User: The target is a DUF4248 domain-containing protein from Bacteroidaceae.

Target sequence: MNLNERSCVAEETGEFRLRIYHKSELARMYFPQSRQKTASQNLSRWIQGCPELWEGLRRMGYEKTRKYYLKPEVELIVKCLGEP

Starting nanobody, numbered sequentially along the chain: EVQLVESGGGVVQPGGSLRLSCAASGFTVSTHILYWYRQAAGIERELIAAIFKSGITMYVDSVKGRFTISRDNSENTMYLQMNSLRAEDTGLYYCATVVVTSGGRRLLYWGQGTLVTVSS

This is the structural model for those sequences.
Amino acid sequence: MNLNERSCVAEETGEFRLRIYHKSELARMYFPQSRQKTASQNLSRWIQGCPELWEGLRRMGYEKTRKYYLKPEVELIVKCLGEP
Amino acid sequence: EVQLVESGGGVVQPGGSLRLSCAASGFTVSTHILYWYRQAAGIERELIAAIFKSGITMYVDSVKGRFTISRDNSENTMYLQMNSLRAEDTGLYYCATVVVTSGGRRLLYWGQGTLVTVSS
């Protein structure tokens, strides 16, 4: 019985590394199959709705108008959410 | 082998409740991000909720406050409690997870889905 024809490629370069990311790049890793804008909005909205994560990012100088997450910011996101 | 089996769908009146289950095998639910997607007729499959490896949850606006995602690590099962159901919630519901292959490719796996119909 073949039970498992239920997959698709979520991201071709899916190996996660601690580094700087474009917001859309990281967001698509967390929210596969979402369009880039939707994924970015979801991740941003969720970060802002998590007080400890948001405050930690703000202490690092994070602003929601930037296009990137810097490596220390990615480290904090992963610490709070887990790796994508 | 990774398997996801959804259950708990059915027919319910507007305002009613349903609890969906997603039984997982081939991986541990606590070490992966788990998702609920839904697909209404004529519409692309859409993400509605996620539970992260940390246990933190995310919901899209259309279900926030009405749906609750959770997981039971001892049963290796994820749940979606759906309250205050509306006709627009009708659709096929899938649970999903991402598996990273040895080649670094990320694959999104789904179950077969469970049908939820909200009608009077």
């Amino acid at each position: 019985m073949n039970l498992n024809e239920r997959s698709c490629v979520a991201e071709e370069t899916g190996e996660f590394r601690l580094r700087i990311y474009h917001k859309s790049e990281l967001a698509r890793m967390y929210f596969p199959q979402s369009r880039q804008k939707t994924a970015s909005q979801n991740l941003s909205r969720w970060i802002q709705g998590c007080p400890e994560l948001w405050e930690g990012l703000r202490r690092m100088g994070y602003e929601k108008t930037r296009k990137y997450y810097l490596k220390p910011e990615v480290e904090l996101i992963v610490k709070c959410l887990g790796e994508p | 082998e990774v398997q996801l089996v959804e259950s708990g769908g059915g027919v319910v009146q507007p305002g009613g409740s349903l609890r969906l289950s997603c039984a997982a095998s081939g991986f541990t639910v606590s070490t992966h991000i788990l998702y609920w997607y839904r697909q209404a007729a004529g519409i692309e499959r859409e993400l509605i909720a996620a539970i992260f490896k940390s246990g933190i949850t995310m919901y899209v606006d259309s279900v926030k406050g009405r749906f609750t995602i959770s997981r039971d690590n001892s049963e290796n099962t994820m749940y979606l409690q759906m309250n205050s159901l509306r006709a627009e919630d009708t659709g096929l519901y899938y649970c999903a997870t991402v598996v990273v292959t040895s080649g670094g490719r990320r694959l999104l796996y789904w179950g077969q889905g469970t049908l939820v119909t909200v009608s009077s």

Reply: Every structure and effect described here rests on a model's prediction of the interface, not on measurement.

User: What happens with aspartate in place of the binder's Arg106 and asparagine in place of Tyr109, both in CDR3?

Reply: Predicted binding is weaker, so the starting design remains the running best. Arg106 hydrogen-bonds to the target's backbone at Ala10, Glu11, Met29 and Pro84, while Tyr109 rests against target Ser7. Neither new residue holds a steady contact, and the pose shifts. A short, negative aspartate may be ill suited beside target Glu11, though the two effects cannot be separated.

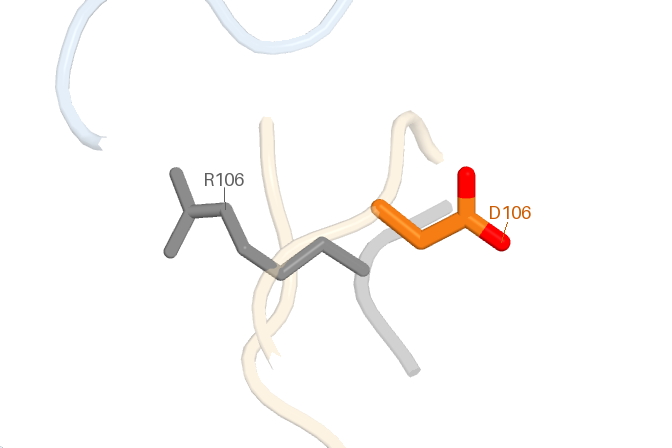
Aspartate (orange) in place of Arg106 (gray), with the old binder laid onto the new pose and no target residue (otherwise blue) near enough to draw. Only one of the repeated predictions is pictured each time, with dashes for its possible hydrogen bonds; the text counts only contacts that most of the models share.

User: What about aspartate in place of Ser54 in CDR2, with phenylalanine in place of Tyr109?

Reply: This pair underperforms the running best in silico. Ser54 hydrogen-bonds to the backbone of target Cys80 and Leu81, whereas aspartate only grazes Cys80. Phe109 settles against target Cys8 and Ala10 in a shifted pose. The loss may come from CDR2, since a charged aspartate cannot donate a hydrogen bond as serine's hydroxyl does.

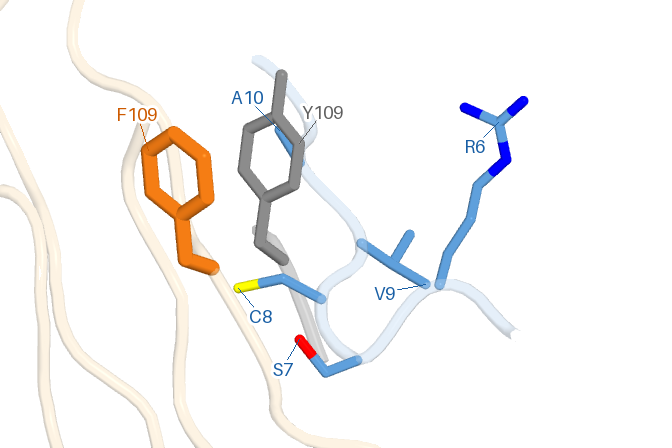
Phenylalanine in place of Tyr109, with target residues Arg6 through Ala10.

User: And tyrosine in place of Phe52 in CDR2, with aspartate in place of Gly104 in CDR3?

Reply: The modelled interaction gets weaker. Phe52 lies against target Phe31, Trp46 and Leu81; tyrosine keeps Trp46 but trades the others for Tyr30, and the binder's neighbouring Lys53 loses its hydrogen bonds. Gly104's backbone bond to target Glu15 gives way to two negative charges close together. Either that repulsion or the disturbed CDR2 could be responsible.

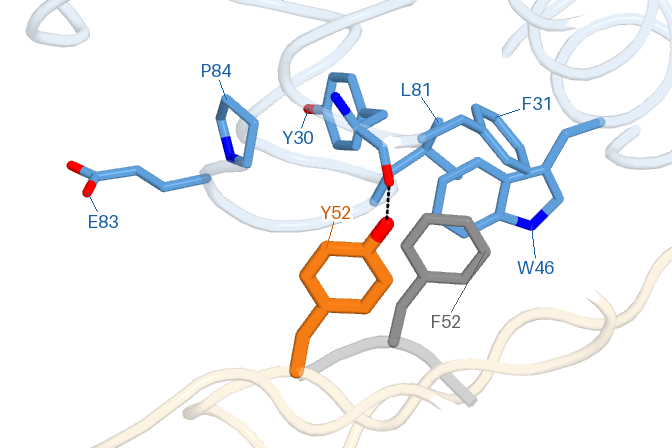
Tyrosine in place of Phe52, with target Tyr30, Phe31, Trp46 and Leu81.

User: How does histidine in place of Ile56 in CDR2 fare, alongside threonine in place of Arg105 in CDR3?

Reply: Predicted binding is about the same, and neither replacement is kept. Histidine leans on target Trp46 as isoleucine does, and Arg105 has only faint contacts with target Val9 and Glu11 to lose. The pose shifts, apparently at little net cost.

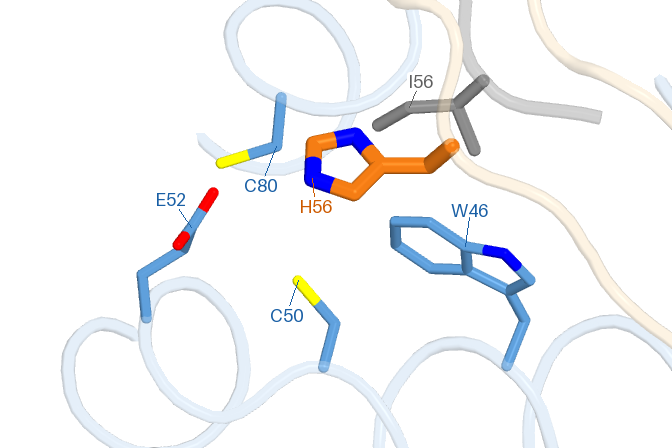
Histidine in place of Ile56, with target Trp46, Cys50, Glu52 and Cys80.

User: What follows from alanine in place of Ile33 in CDR1 and aspartate in place of Tyr109?

Reply: Predicted binding is weaker. Ile33 sits against target Tyr30 and Pro84, which alanine is probably too short to reach, and Asp109 gives up the contact with target Ser7. The pose moves as well. Both replacements remove nonpolar surface, so either may contribute.

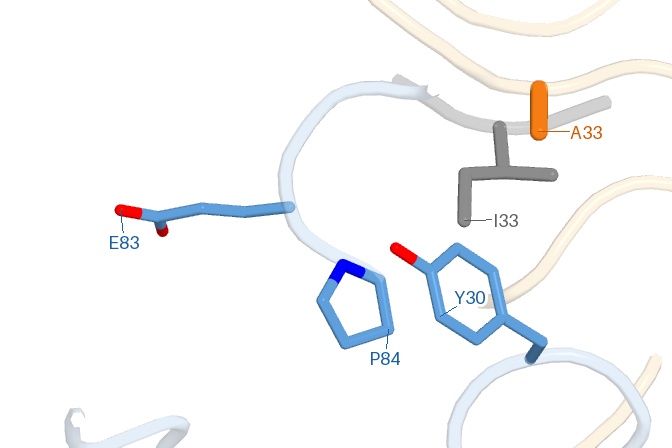
Alanine in place of Ile33, with target Tyr30, Glu83 and Pro84.

User: Suppose the binder has serine in place of Arg105 and alanine in place of Arg106?

Reply: The modelled interaction gets much weaker. The variant cannot be placed reliably on the target, so there are no new contacts to interpret. In the running best, Arg105 only brushes the target while Arg106 makes a network of hydrogen bonds, which makes the replacement at 106 the likelier cause.

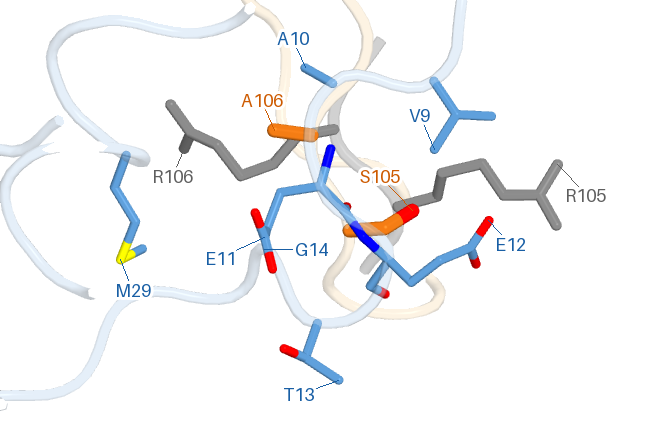
Serine in place of Arg105 and alanine in place of Arg106, laid onto the earlier design's pose, with target Val9 through Gly14 and Met29.

User: What about isoleucine in place of Ser54 and asparagine in place of Arg105?

Reply: The variant underperforms in silico, leaving the starting design as the running best. Isoleucine only skims target Lys79, Cys80 and Leu81, without serine's hydrogen bonds. The pose shifts, and binder Lys53 loses its backbone bond to target Leu81. Asn105 makes no lasting contact, but Arg105 has little to begin with, so the missing hydroxyl at 54 is the more plausible explanation.

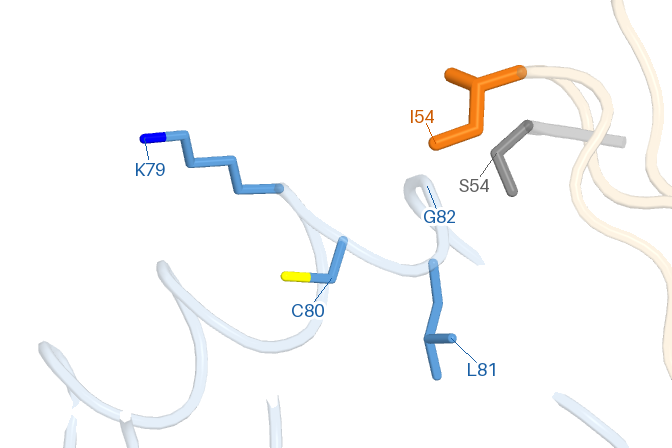
Isoleucine in place of Ser54, with target Lys79 through Gly82.

User: What does phenylalanine in place of Leu108 in CDR3 do?

Reply: Predicted binding is stronger, and this becomes the running best. Leucine rests against target Gln33, while phenylalanine covers both Pro32 and Gln33, and its backbone hydrogen bond moves from target Cys8 to Val9. Binder Trp110 also gains a backbone bond to target Ser7. Aromatic rings often stack well against proline, which may explain the gain from this single replacement.

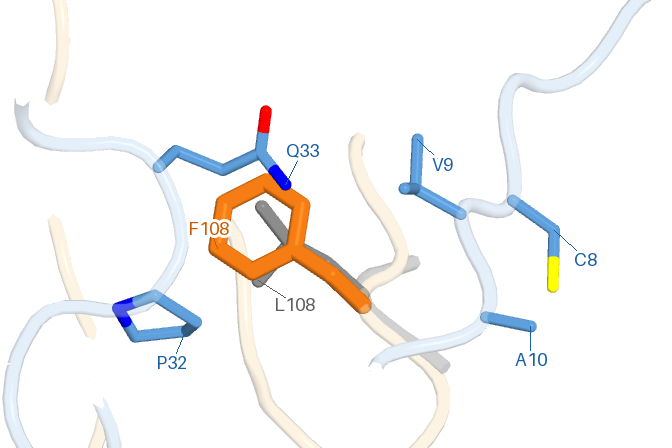
Phenylalanine in place of Leu108, with target Cys8, Val9, Pro32 and Gln33.

User: On that design, what about serine in place of Phe52 and aspartate in place of Gly103 in CDR3?

Reply: The pair outperforms the running best in silico, and both are carried forward. Here Phe52 contacts target Tyr30, Phe31 and Leu81, whereas serine meets Trp46 and Leu81. Binder Ala50 now reaches target Trp46, binder Ile56 hydrogen-bonds to it through its backbone, and framework Leu47 reaches target Asn42. The smaller side chain may let CDR2 settle closer. Position 103 has no steady contact before or after, though its contribution cannot be excluded.

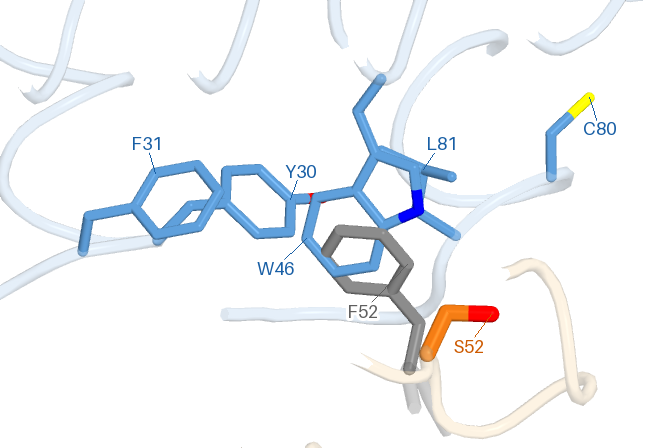
Serine in place of Phe52, with target Tyr30, Phe31, Trp46 and Leu81.

User: How about alanine in place of Met58 in CDR2, with isoleucine in place of Leu107 in CDR3?

Reply: Predicted binding is far weaker. In the running best, Met58 stretches across target Phe31, Asn42, Arg45 and Trp46, and alanine retains only Trp46. Either side chain at 107 merely grazes the target around Val9 to Glu11, so the lost methionine packing is the likelier cause.

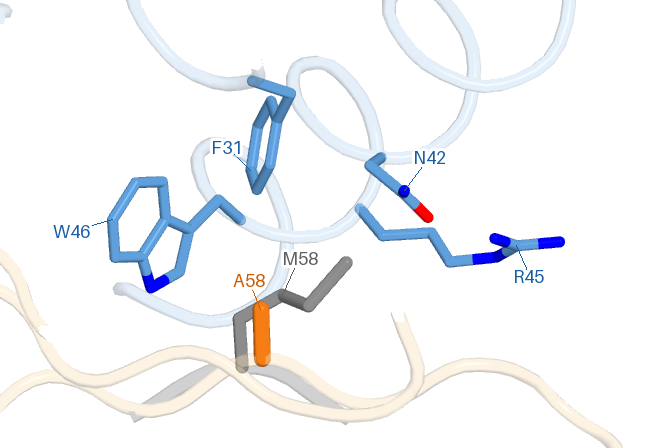
Alanine in place of Met58, with target Phe31, Asn42, Arg45 and Trp46.

User: And alanine in place of Val29 in CDR1, again with alanine in place of Met58?

Reply: This also underperforms by a wide margin in silico. Binder position 29 has no stable contact in either form, while position 58 again keeps only target Trp46. Binder Ile33 and Ile56 gain contacts with that tryptophan, evidently without making up the loss. Suspicion falls on the replacement these two steps share.

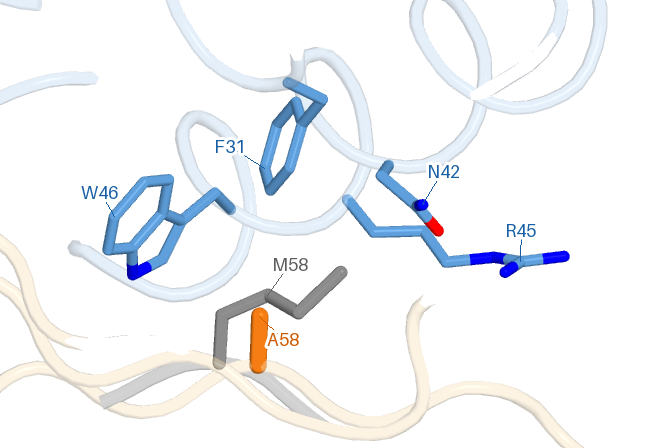
Alanine in place of Met58, beside target Phe31, Asn42, Arg45 and Trp46.

User: What happens with leucine in place of Val98 and asparagine in place of Arg106, both in CDR3?

Reply: The modelled interaction is essentially unchanged, and the running best stands. Leucine keeps valine's contact with target Pro32. Asparagine gives up arginine's bonds to the backbone of target Glu12, Met29 and Pro84, but forms hydrogen bonds with Glu11 and Thr13. Arginine therefore seems dispensable here if its substitute keeps the loop bonded to the target.

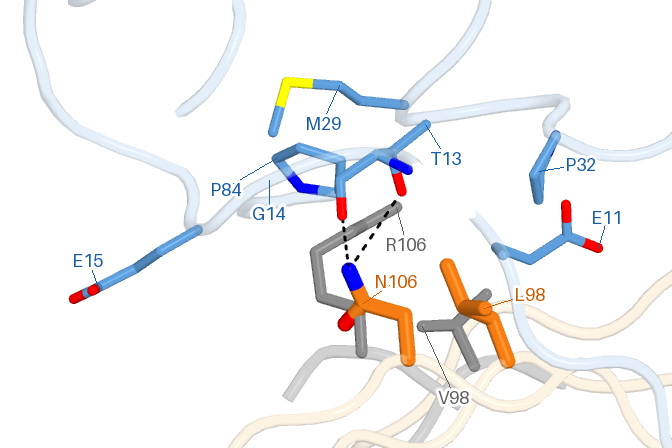
Leucine in place of Val98 and asparagine in place of Arg106, with target Glu11, Thr13, Met29, Pro32 and Pro84.

User: What about arginine in place of Tyr35 in CDR1 and glutamine in place of Tyr109?

Reply: Predicted binding is weaker. Arg35 preserves the hydrogen bond to the backbone of target Tyr30 but loses tyrosine's packing against Phe31, and binder Val98 slips from target Pro32 to Pro84. Position 109 touches only lightly either way. A charge may fit poorly beside this nonpolar patch, although the step does not isolate it.

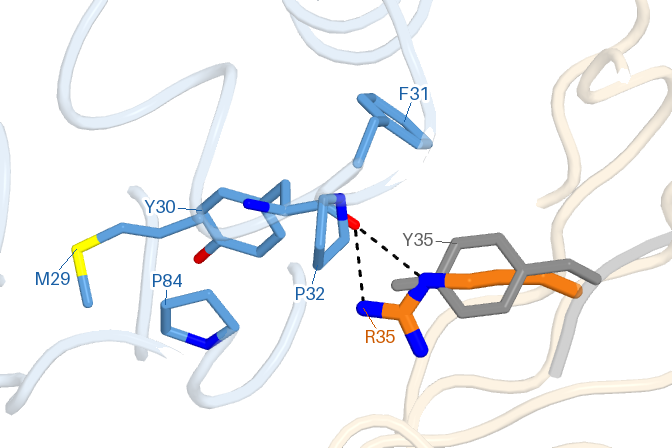
Arginine in place of Tyr35, with target Met29 through Pro32 and Pro84.

User: And isoleucine in place of Arg105 by itself?

Reply: It performs on a par with the running best in silico and is not kept. Arginine has no steady contact here, and isoleucine just brushes target Ala10. Such different side chains giving similar results suggests that this position contributes little.

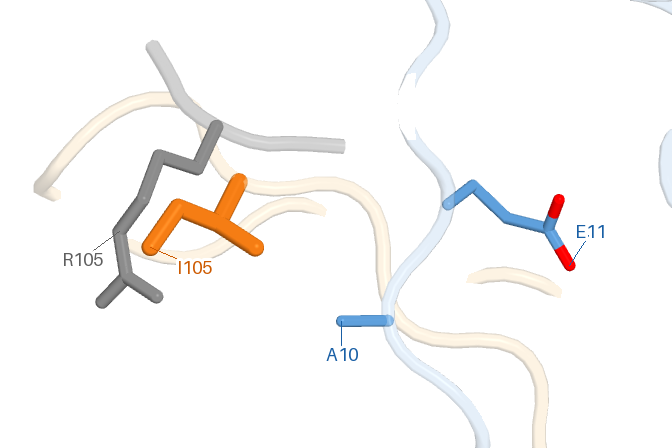
Isoleucine in place of Arg105, with target Ala10 and Glu11.

User: What does alanine in place of Met58 do alone?

Reply: The modelled interaction gets much weaker. Contacts with target Phe31, Asn42 and Arg45 disappear, leaving Trp46, and the binder's Ile33, Lys53 and Ile56 lose contacts along target Leu81 to Pro84. This replacement is enough to account for both earlier losses that include it. Methionine's long, flexible side chain probably fills a space that a methyl group leaves open.

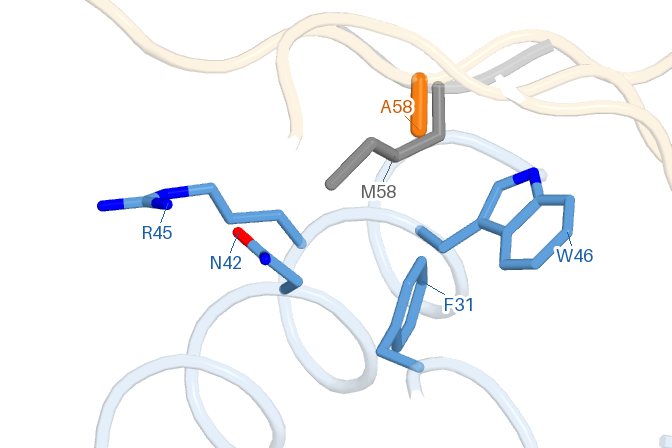
Alanine in place of Met58, shown with target Phe31, Asn42, Arg45 and Trp46.

User: How do leucine in place of Tyr35 and valine in place of Thr57 in CDR2 fare?

Reply: Predicted binding stays about level, so neither is adopted. Leu35 loses the hydrogen bond to target Tyr30 but still lies against Phe31, and position 57 hardly touches target Trp46 in either form. Set beside the arginine variant, this suggests that packing matters more than the hydrogen bond at 35, though both steps include a second replacement.

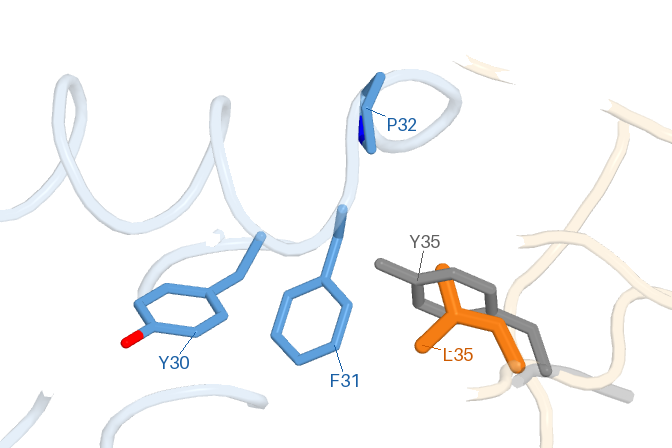
Leucine in place of Tyr35, with target Tyr30, Phe31 and Pro32.

User: What about isoleucine in place of Val100 in CDR3?

Reply: The modelled interaction is much the same, and valine stays. It makes no regular contact, and the slightly larger isoleucine only just reaches target Pro84, probably burying too little surface to matter.

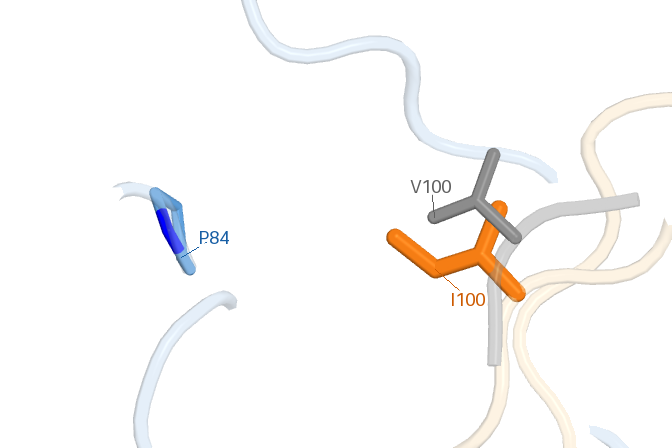
Isoleucine in place of Val100, with target Pro84.

User: And arginine in place of Met58, with leucine back in place of Phe108?

Reply: Predicted binding is much weaker. Arg58 still meets target Arg45 and Trp46, but loses Phe31 and Asn42 and brings its positive charge close to that of Arg45. Leu108 keeps contact with target Pro32 and Gln33 and adds a backbone bond to Glu11, though it reverses an earlier gain. Both may contribute, and the likely repulsion suggests that length alone is not enough at 58.

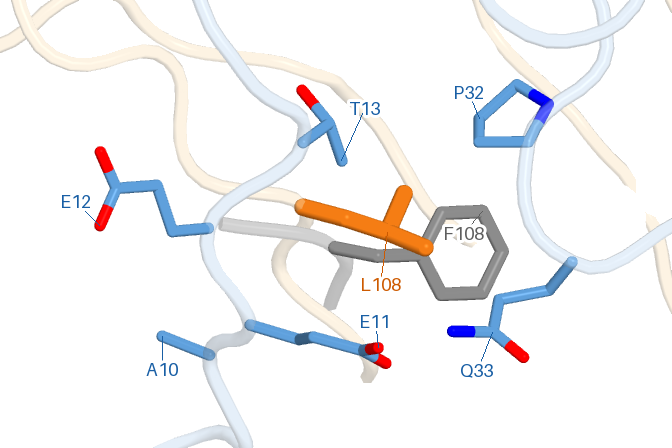
Leucine in place of Phe108, with target Ala10 through Thr13, Pro32 and Gln33.

User: What comes of threonine in place of Ser54 and isoleucine in place of Leu107?

Reply: The modelled interaction gets stronger, making this the running best. Threonine keeps serine's hydrogen bond to the backbone of target Cys80 and adds packing against Cys80 and Leu81, plausibly because it offers both a hydroxyl and a methyl group. Position 107 still touches lightly, now near target Ser7 to Val9. Binder Arg106 and Phe108 gain backbone bonds to target Ala10 and Cys8, while bonds to target Leu81 and Met29 are lost. Either replacement could supply the gain.

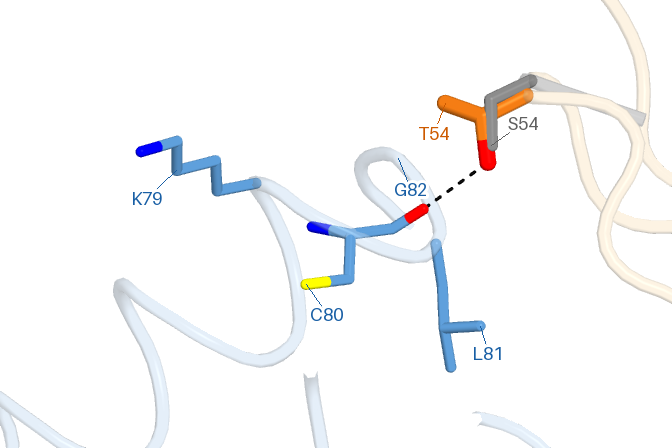
Threonine in place of Ser54, with target Lys79 through Gly82.

User: Which design is best overall?

Reply: It is the one with serine in place of Phe52, threonine in place of Ser54, aspartate in place of Gly103, isoleucine in place of Leu107 and phenylalanine in place of Leu108. Its predicted binding is far stronger than the starting design's, and its interface is modelled with confidence.

Final sequence: EVQLVESGGGVVQPGGSLRLSCAASGFTVSTHILYWYRQAAGIERELIAAISKTGITMYVDSVKGRFTISRDNSENTMYLQMNSLRAEDTGLYYCATVVVTSDGRRIFYWGQGTLVTVSS

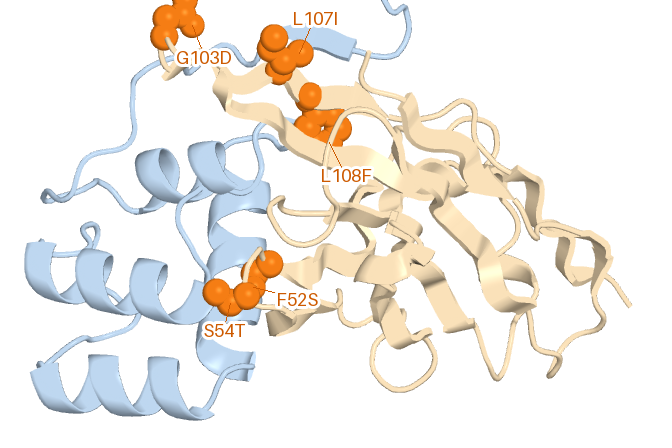
The whole final complex, with the target pale blue, the binder pale orange and the side chains that differ from the start as orange spheres.

User: What does this target want from a binder?

Reply: The predictions most clearly favor two binder residues, each tested alone. Met58 lays a long, uncharged side chain across target Asn42, Arg45 and Trp46, and Phe108 sets an aromatic ring against target Pro32 and Gln33.

Paired steps suggest a small residue at binder position 52, a small hydroxyl-bearing one at 54 to bond with the backbone of target Cys80, and nonpolar bulk at 33 and 35 against target Tyr30, Phe31 and Pro84. Binder positions 106, 108 and 110 pair their backbones with the target's stretch from Arg6 to Ala10, and a hydrogen-bonding arginine or asparagine appears to suit 106. Positions 100 and 105 each tolerate isoleucine.

The predictions argue most firmly against shortening Met58 to alanine. With less certainty, they disfavor like charges beside target Arg45 or Glu15, alanine or aspartate at binder position 106, and loss of the hydroxyl at 54.